# Designing a minibinder against an HTH asnC-type domain-containing protein from Thermoprotei

Target sequence: MPLKEVKNEALDELDLKIIEALKNNSRSKVSDIAKNLRKPRTTIMQRIKKLEERGVIRKYTVDINPQSLGFNYYAYIMIKVRKGVGVKLDQIQLARKIVNETRSRNDLPLVEEASIVTGAYDIILRAWVRTWEELSKFLLKYLPSIEEVESTETFMVLQKEPQNT

Starting binder sequence: EFYEELEELFENASKLDPEELFEFFEDFFDLVLEYAEEGGYFSFSYEFEFDDDHVFEIEVKFDPGGNFELKFKLRRLR

Predicted structure:
């Protein structure tokens, strides 16, 4: 059986500066990045391409203000999963179910992430909520309908600090 | 004065069914945030059973340090 090739390619200082420039504005022109870093345009272009090929840059996306889309509230929802005989879904399967079902329904919160965690709870959801009626339906009708949900605890978020710098 | 108004609101809220309670929170949320900025202490907890199998609990707490908690808990009875 052949050994797998192991690459240990560290990011150098130029790579980090390129990443920072793209984090500040992912629509930056390669020529502007090159000018600011005092490097040839072709050098910057090749570095970005390598960062993409290595998976250091995974994708380009946008950060949208969710209130512009009608999402007025943000919540963390902690879920404890039932254990024992007759339980059909584990926490990974349950998290996937919830994400898939909420993504396909406009009358439920938008679950942007589900994490499988250690500790007192098994799953943490991060969700955008349009209205209190939508949250009510999720907490009092949707989650209770799922046999594998033993308990939940929901924290409403007062302020969310930006991730992008 | 504000504490008396807030206690009256929660007393009336305990008489609401679950859907009315969430409609109440739409109006209530802004009021609680405004009051929390004034540096008061408040703690409230209300729970009810529904659909034969579940308990739902609401916890509201704030203090002069600017801490504010609005938590919803759901648990299965059996």
């Amino acid at each position: 059986m052949p050994l797998k090739e192991v690459k240990n390619e560290a990011l150098d200082e130029l790579d980090l500066k390129i990443i920072e420039a793209l984090k500040n504005n992912s629509r930056s022109k390669v020529s502007d990045i090159a000018k600011n870093l005092r490097k040839p345009r072709t050098t910057i272009m090749q570095r970005i391409k390598k960062l993409e090929e290595r998976g250091v840059i995974r994708k380009y996306t946008v950060d949208i203000n969710p209130q512009s889309l009608g999402f007025n509230y943000y919540a963390y929802i902690m879920i404890k999963v039932r254990k024992g005989v007759g339980v059909k879904l584990d926490q990974i399967q349950l998290a996937r179910k919830i994400v898939n079902e909420t993504r396909s329904r406009n009358d439920l919160p938008l679950v942007e992430e589900a994490s499988i965690v250690t500790g007192a709870y098994d799953i943490i959801l991060r969700a955008w909520v349009r209205t209190w009626e939508e949250l009510s339906k999720f907490l009092l009708k949707y989650l209770p309908s799922i046999e594998e949900v033993e308990s939940t605890e929901t924290f409403m978020v007062l302020q969310k600090e930006p991730q992008n710098t | 004065e504000f504490y008396e108004e807030l206690e009256e609101l929660f007393e009336n809220a305990s008489k609401l069914d679950p859907e009315e309670l969430f409609e109440f929170f739409e109006d209530f949320f802004d009021l609680v945030l405004e009051y929390a900025e004034e540096g008061g202490y408040f703690s409230f907890s209300y729970e009810f059973e529904f659909d034969d199998d579940h308990v739902f609990e609401i916890e509201v707490k704030f203090d002069p340090g600017g801490n504010f908690e609005l938590k919803f808990k759901l648990r299965r009875l059996r």

All structures and binding effects here were computational predictions, not experimental measurements.

## Candidate 1

With binder alanine 36 to arginine and leucine 74 to valine in place, the design plausibly bound better in the prediction and became the incumbent. Val74, on strand 3, kept its backbone hydrogen bond to target Thr152 but gave up leucine's packing against Leu143, Pro144 and Thr152. Neither residue at 36, on helix 2, touched the target steadily. The contacts did not explain the gain.

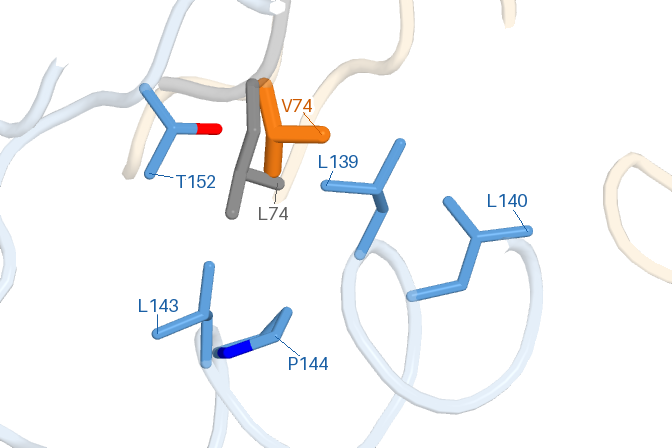
Leucine 74 to valine near target Leu143, Pro144 and Thr152, with the old side chain gray, the new orange and target residues blue. These views use one predicted model apiece and draw its polar contacts as dashes; the text follows the consensus of the predictions, so the two can differ.

## Candidate 2

Here glutamate 19 to aspartate and phenylalanine 29 to tyrosine raised predicted binding, and both were carried forward. On helix 2, the shorter Asp19 preserved the salt bridge to target Lys141. Tyr29 stayed against target Trp132 while trading Tyr73 and Leu158 for Met156, and binder Phe25 gained contact with target Leu140. Helix 2 may have settled better against this hydrophobic surface.

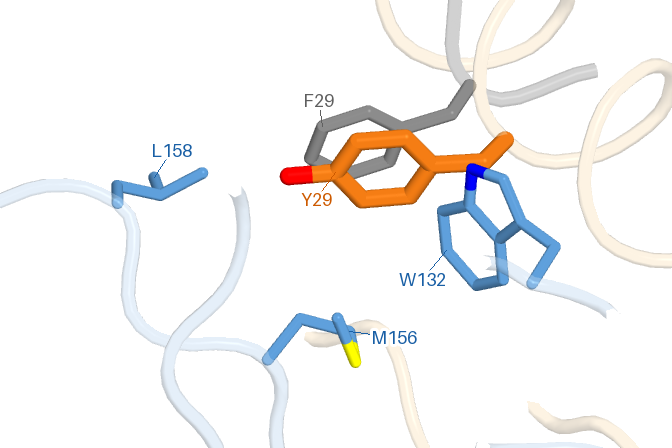
Phenylalanine 29 to tyrosine near target Trp132, Met156 and Leu158, with the old binder overlaid on the new pose.

## Candidate 3

For this binder, histidine 54 to arginine and phenylalanine 68 to serine hindered modelled binding, so the incumbent stayed. Arg54, on strand 2, added a hydrogen bond to the backbone of target Pro144, but binder Arg76 lost its bonds to Pro144 and Ile146. The arginines may have competed. On strand 3, small, polar Ser68 only grazed target Leu158, which phenylalanine had covered.

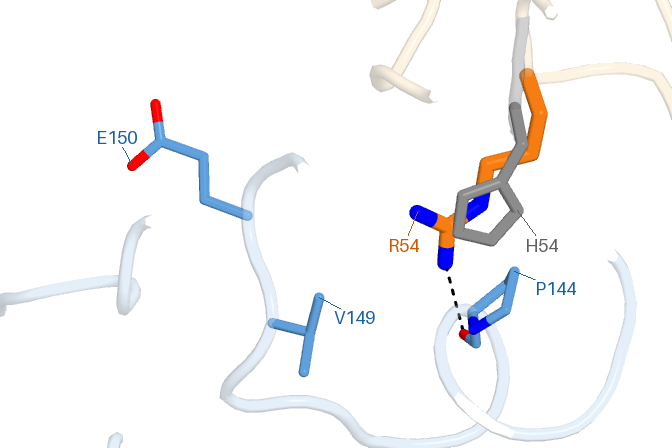
Histidine 54 to arginine beside target Pro144, Val149 and Glu150.

## Candidate 4

For the binder carrying phenylalanine 25 to isoleucine and lysine 73 to asparagine, predicted association was on par with the incumbent, which was retained. Ile25, on helix 2, kept target Trp132 but no longer reached Ser136 or Leu140. Asn73 largely lost lysine's contact with target Glu153, while binder Leu33 gained target Leu158. A smaller hydrophobe seemed acceptable at 25.

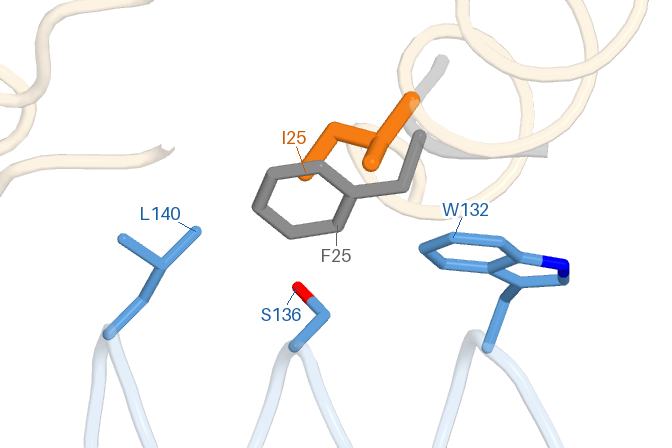
Phenylalanine 25 to isoleucine near target Trp132, Ser136 and Leu140.

## Candidate 5

With phenylalanine 72 to isoleucine and valine 74 to methionine, the design was expected to bind far worse and was dropped. Both strand 3 positions kept their backbone hydrogen bonds, and Met74 reached target Pro144. Ile72 met target Leu139 instead of lying against Thr154 and Met156. Strand pairing alone seemed insufficient, and the missing ring was one possible cause.

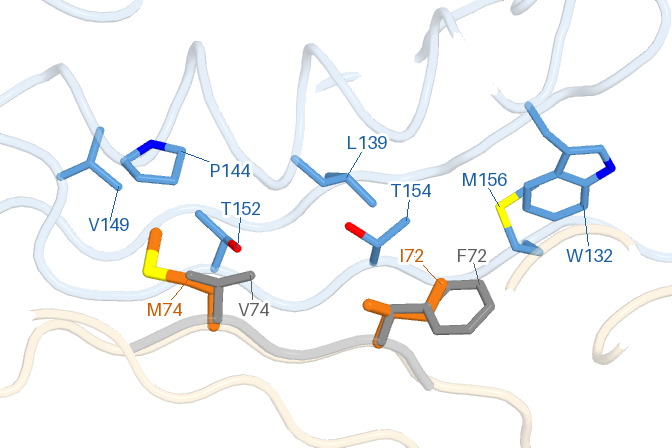
Phenylalanine 72 to isoleucine and valine 74 to methionine near target Leu139, Pro144, Thr154 and Met156.

## Candidate 6

Here phenylalanine 25 to proline and tyrosine 29 to phenylalanine kept computed binding steady, leaving the incumbent in place. Pro25 only brushed target Trp132, while Phe29 added target Tyr73 and Leu158. Binder Leu21 moved from target Leu140 to Ser136 and Lys137, and the Asp19 salt bridge disappeared. Proline often distorts helices, and a rearranged helix 2 may have offset the losses.

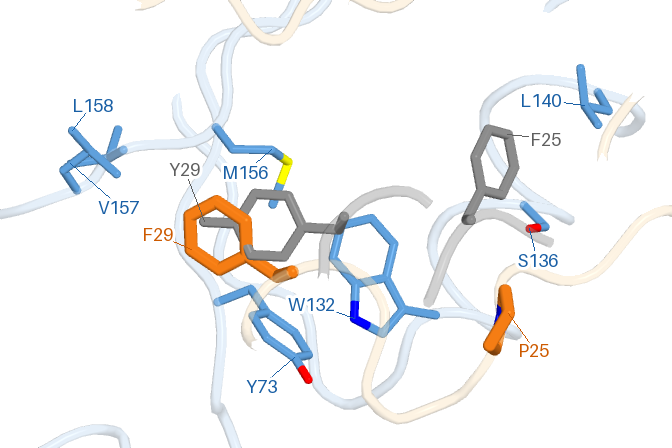
Phenylalanine 25 to proline and tyrosine 29 to phenylalanine near target Tyr73, Trp132, Met156 and Leu158.

## Candidate 7

Phenylalanine 22 to lysine and tyrosine 29 to leucine severely hindered predicted binding and were discarded. Lys22, on helix 2, formed a salt bridge with target Glu133 but left Trp132. Leu29 kept Trp132 and lost target Met156. The new charge pair apparently could not make up for removing aromatic rings from around the tryptophan.

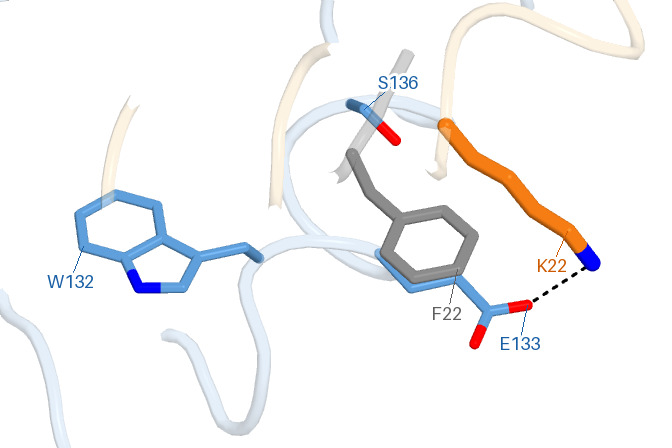
Phenylalanine 22 to lysine near target Trp132, Glu133 and Ser136.

## Candidate 8

With aspartate 19 to proline and phenylalanine 50 to leucine, modelled association was disfavored relative to the incumbent, which stood. Uncharged Pro19 could not sustain the salt bridge to target Lys141. Leu50, on strand 1, still met target Leu140, though with a smaller side chain. Either the lost charge or the reduced bulk could have mattered.

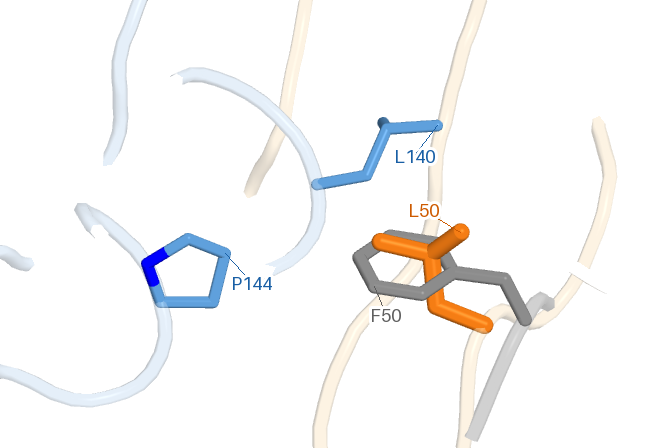
Phenylalanine 50 to leucine beside target Leu140 and Pro144.

## Candidate 9

With phenylalanine 22 to leucine and phenylalanine 25 to histidine, the binder plausibly bound far worse in the model and was set aside. Leu22 touched target Glu133 and Ser136 but not Trp132. His25 hydrogen-bonded to Ser136 in place of packing against Trp132, Ser136 and Leu140. A polar bond was probably poor compensation for uncovering this hydrophobic patch.

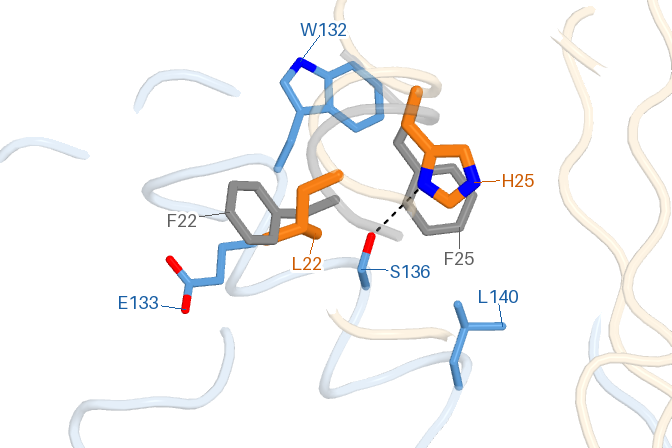
Phenylalanine 22 to leucine and phenylalanine 25 to histidine near target Trp132, Glu133, Ser136 and Leu140.

## Candidate 10

Here phenylalanine 50 to leucine and phenylalanine 72 to isoleucine lowered predicted binding, and neither was kept. Leu50 again reached target Leu140. Ile72 held the backbone bond to target Thr154 but lost the packing on Thr154 and Met156. Each replacement had now appeared in different weaker candidates, suggesting that both sites preferred phenylalanine, though neither was tested alone.

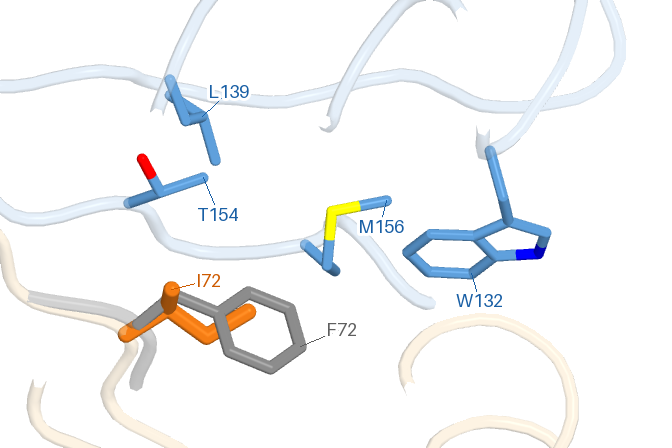
Phenylalanine 72 to isoleucine near target Trp132, Leu139, Thr154 and Met156.

## Candidate 11

Phenylalanine 22 to histidine and tyrosine 41 to aspartate were roughly neutral for computed binding, so the incumbent remained. His22 lay against target Trp132 and Glu133 as phenylalanine had, whereas lysine and leucine had lost Trp132. A flat ring, even a polar one, seemed to suit this site. Binder loop position 41 made no lasting contact either way.

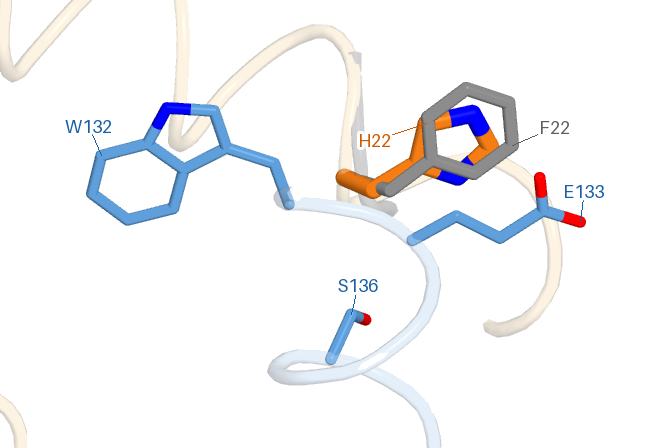
Phenylalanine 22 to histidine near target Trp132, Glu133 and Ser136.

## Candidate 12

With phenylalanine 25 to lysine and phenylalanine 50 to histidine, predicted association was strongly disfavored, and the pair was rejected. The complex could not be placed reliably, so no new contacts could be read. Both phenylalanines had rested on target Leu140, and surrounding that leucine with charged or polar groups was probably costly.

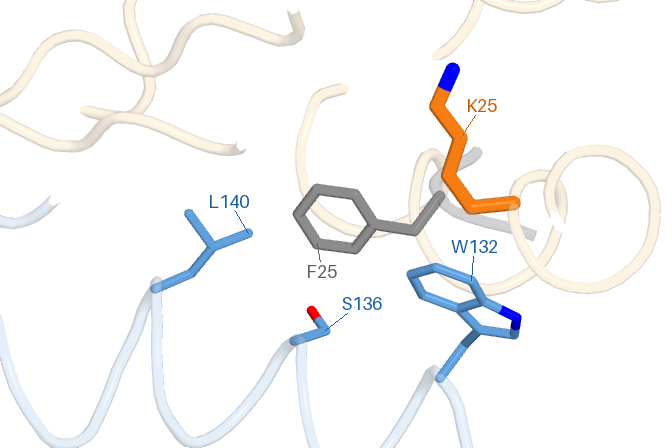
Phenylalanine 25 to lysine, with target Trp132, Ser136 and Leu140.

## Candidate 13

With leucine 21 to asparagine and phenylalanine 25 to alanine, the design was expected to bind far worse and went no further. Neither new helix 2 residue held a contact with the target. Leu21 had covered target Leu140, and Phe25 had spanned Trp132, Ser136 and Leu140. Asparagine was likely too polar and alanine too short to stand in.

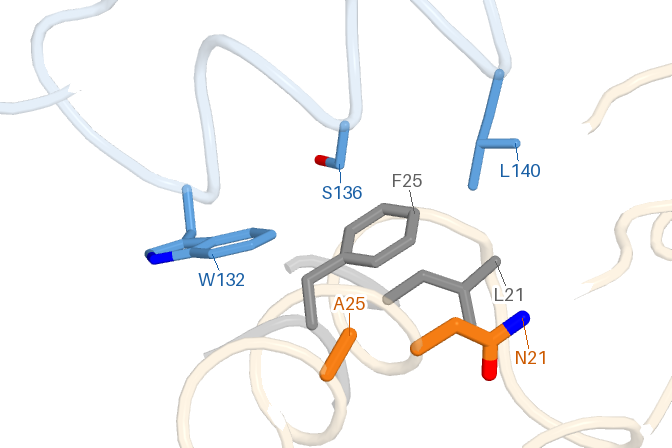
Leucine 21 to asparagine and phenylalanine 25 to alanine near target Trp132, Ser136 and Leu140.

## Candidate 14

Here phenylalanine 50 to tyrosine and leucine 70 to lysine sharply lowered modelled binding and were not adopted. No dependable binding arrangement emerged. Tyrosine might have crowded a hydroxyl against target Leu140. Alternatively, since Leu70 on strand 3 had only skimmed target Thr154 and Phe155, a charge there might have disturbed the binder's own packing.

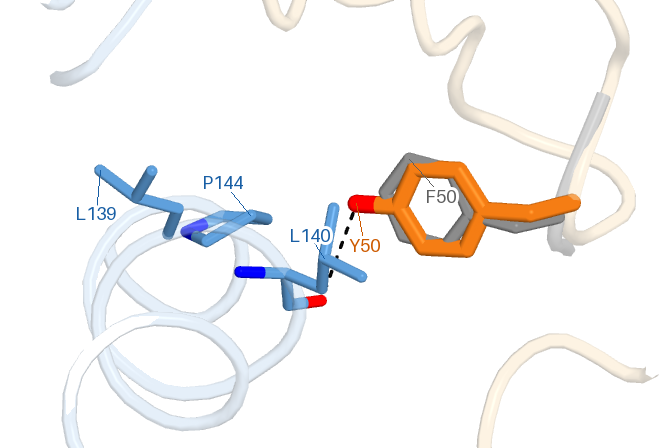
Phenylalanine 50 to tyrosine, with target Leu139, Leu140 and Pro144.

## Candidate 15

Leucine 33 to valine and phenylalanine 68 to tyrosine hindered predicted binding, and the incumbent held. Val33, on helix 2, was as marginal to target Leu158 as leucine had been. Tyr68 still covered Leu158, and binder Tyr29 and Arg36 joined it. The contacts left the decline unexplained, although valine is generally a poorer helix former than leucine.

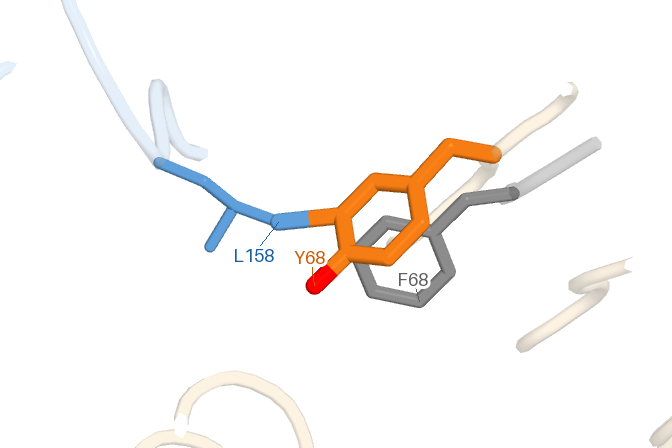
Phenylalanine 68 to tyrosine beside target Leu158.

## Candidate 16

For the binder carrying phenylalanine 25 to serine and tyrosine 29 to phenylalanine, computed association fell far below the incumbent's, and it was dropped. Ser25 touched target Trp132 and hydrogen-bonded to Ser136 but lost Leu140. Phe29 exchanged target Met156 for Tyr73. Candidate 6 differed only in having proline at 25, which pointed to serine as the liability, perhaps through its polarity.

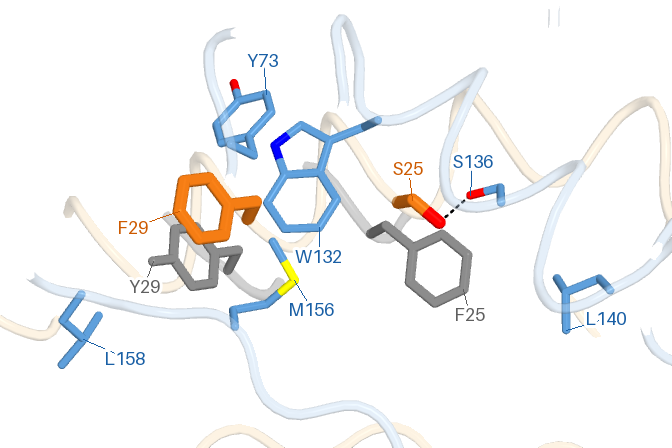
Phenylalanine 25 to serine and tyrosine 29 to phenylalanine near target Tyr73, Trp132, Ser136 and Met156.

## Candidate 17

With asparagine 12 to glutamate and phenylalanine 25 to methionine, the design plausibly bound better in the prediction and became the incumbent. Position 12, on helix 1, had no steady target contact before or after. Met25 kept target Trp132 and Ser136 but released Leu140. Flexible, nonpolar methionine may have fitted more comfortably, or glutamate may have stabilized its helix; the contacts did not settle it.

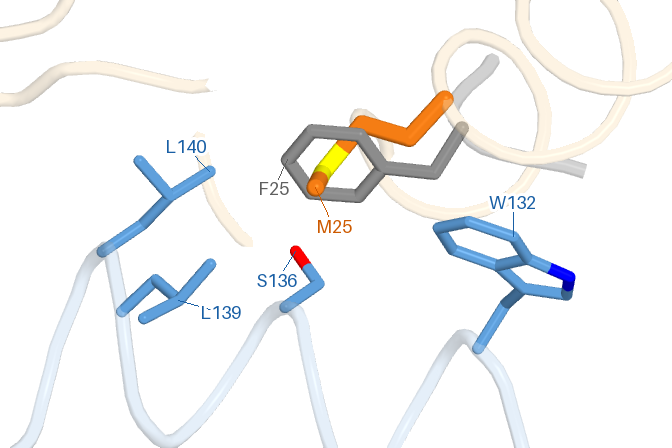
Phenylalanine 25 to methionine near target Trp132, Ser136, Leu139 and Leu140.

## What the predictions favored

Candidate 17 was the best overall, predicted to bind far better than the starting design and with a confidently modelled interface. It carried Glu12, Asp19, Met25, Tyr29, Arg36 and Val74.

Final binder sequence: EFYEELEELFEEASKLDPDELFEFMEDFYDLVLEYREEGGYFSFSYEFEFDDDHVFEIEVKFDPGGNFELKFKVRRLR

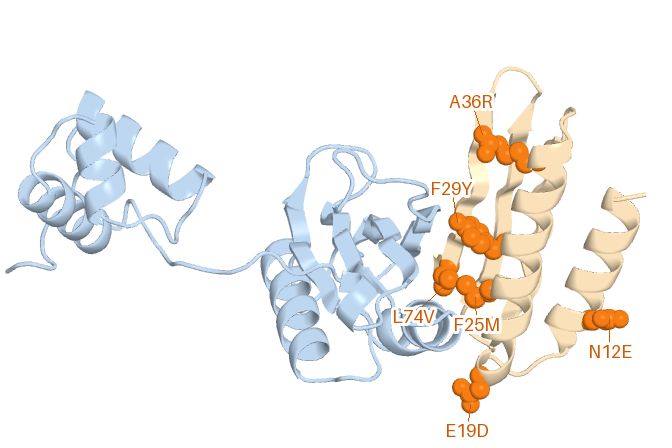
The final complex, with the target pale blue, the binder pale orange and side chains that differ from the start as orange spheres.

The predictions favored nonpolar cover over target Trp132 and Leu140. Around Trp132, that meant a ring at binder position 22, an aromatic at 29, phenylalanine at 72 and a hydrophobe at 25, where methionine appeared in the best design. Binder Leu21, Phe50 and Phe56 covered Leu140, while Phe68 covered target Leu158.

Alongside this patch, binder strand 3 paired with the target backbone, joining Phe72 to Thr154, Val74 to Thr152 and Arg76 to Glu150. Arg76 also bonded to the backbone of target Pro144, Ile146 and Val149. Salt bridges ran from binder Asp19 to target Lys141 and from binder Lys71 to target Glu153.

Because replacements came in pairs, the cautions were inferences. The predictions disfavored polar or charged residues or alanine at 25, losing the ring at 22, and replacing phenylalanine at 50, 68 or 72. Above all, they disfavored trading hydrophobic packing for a new hydrogen bond or salt bridge.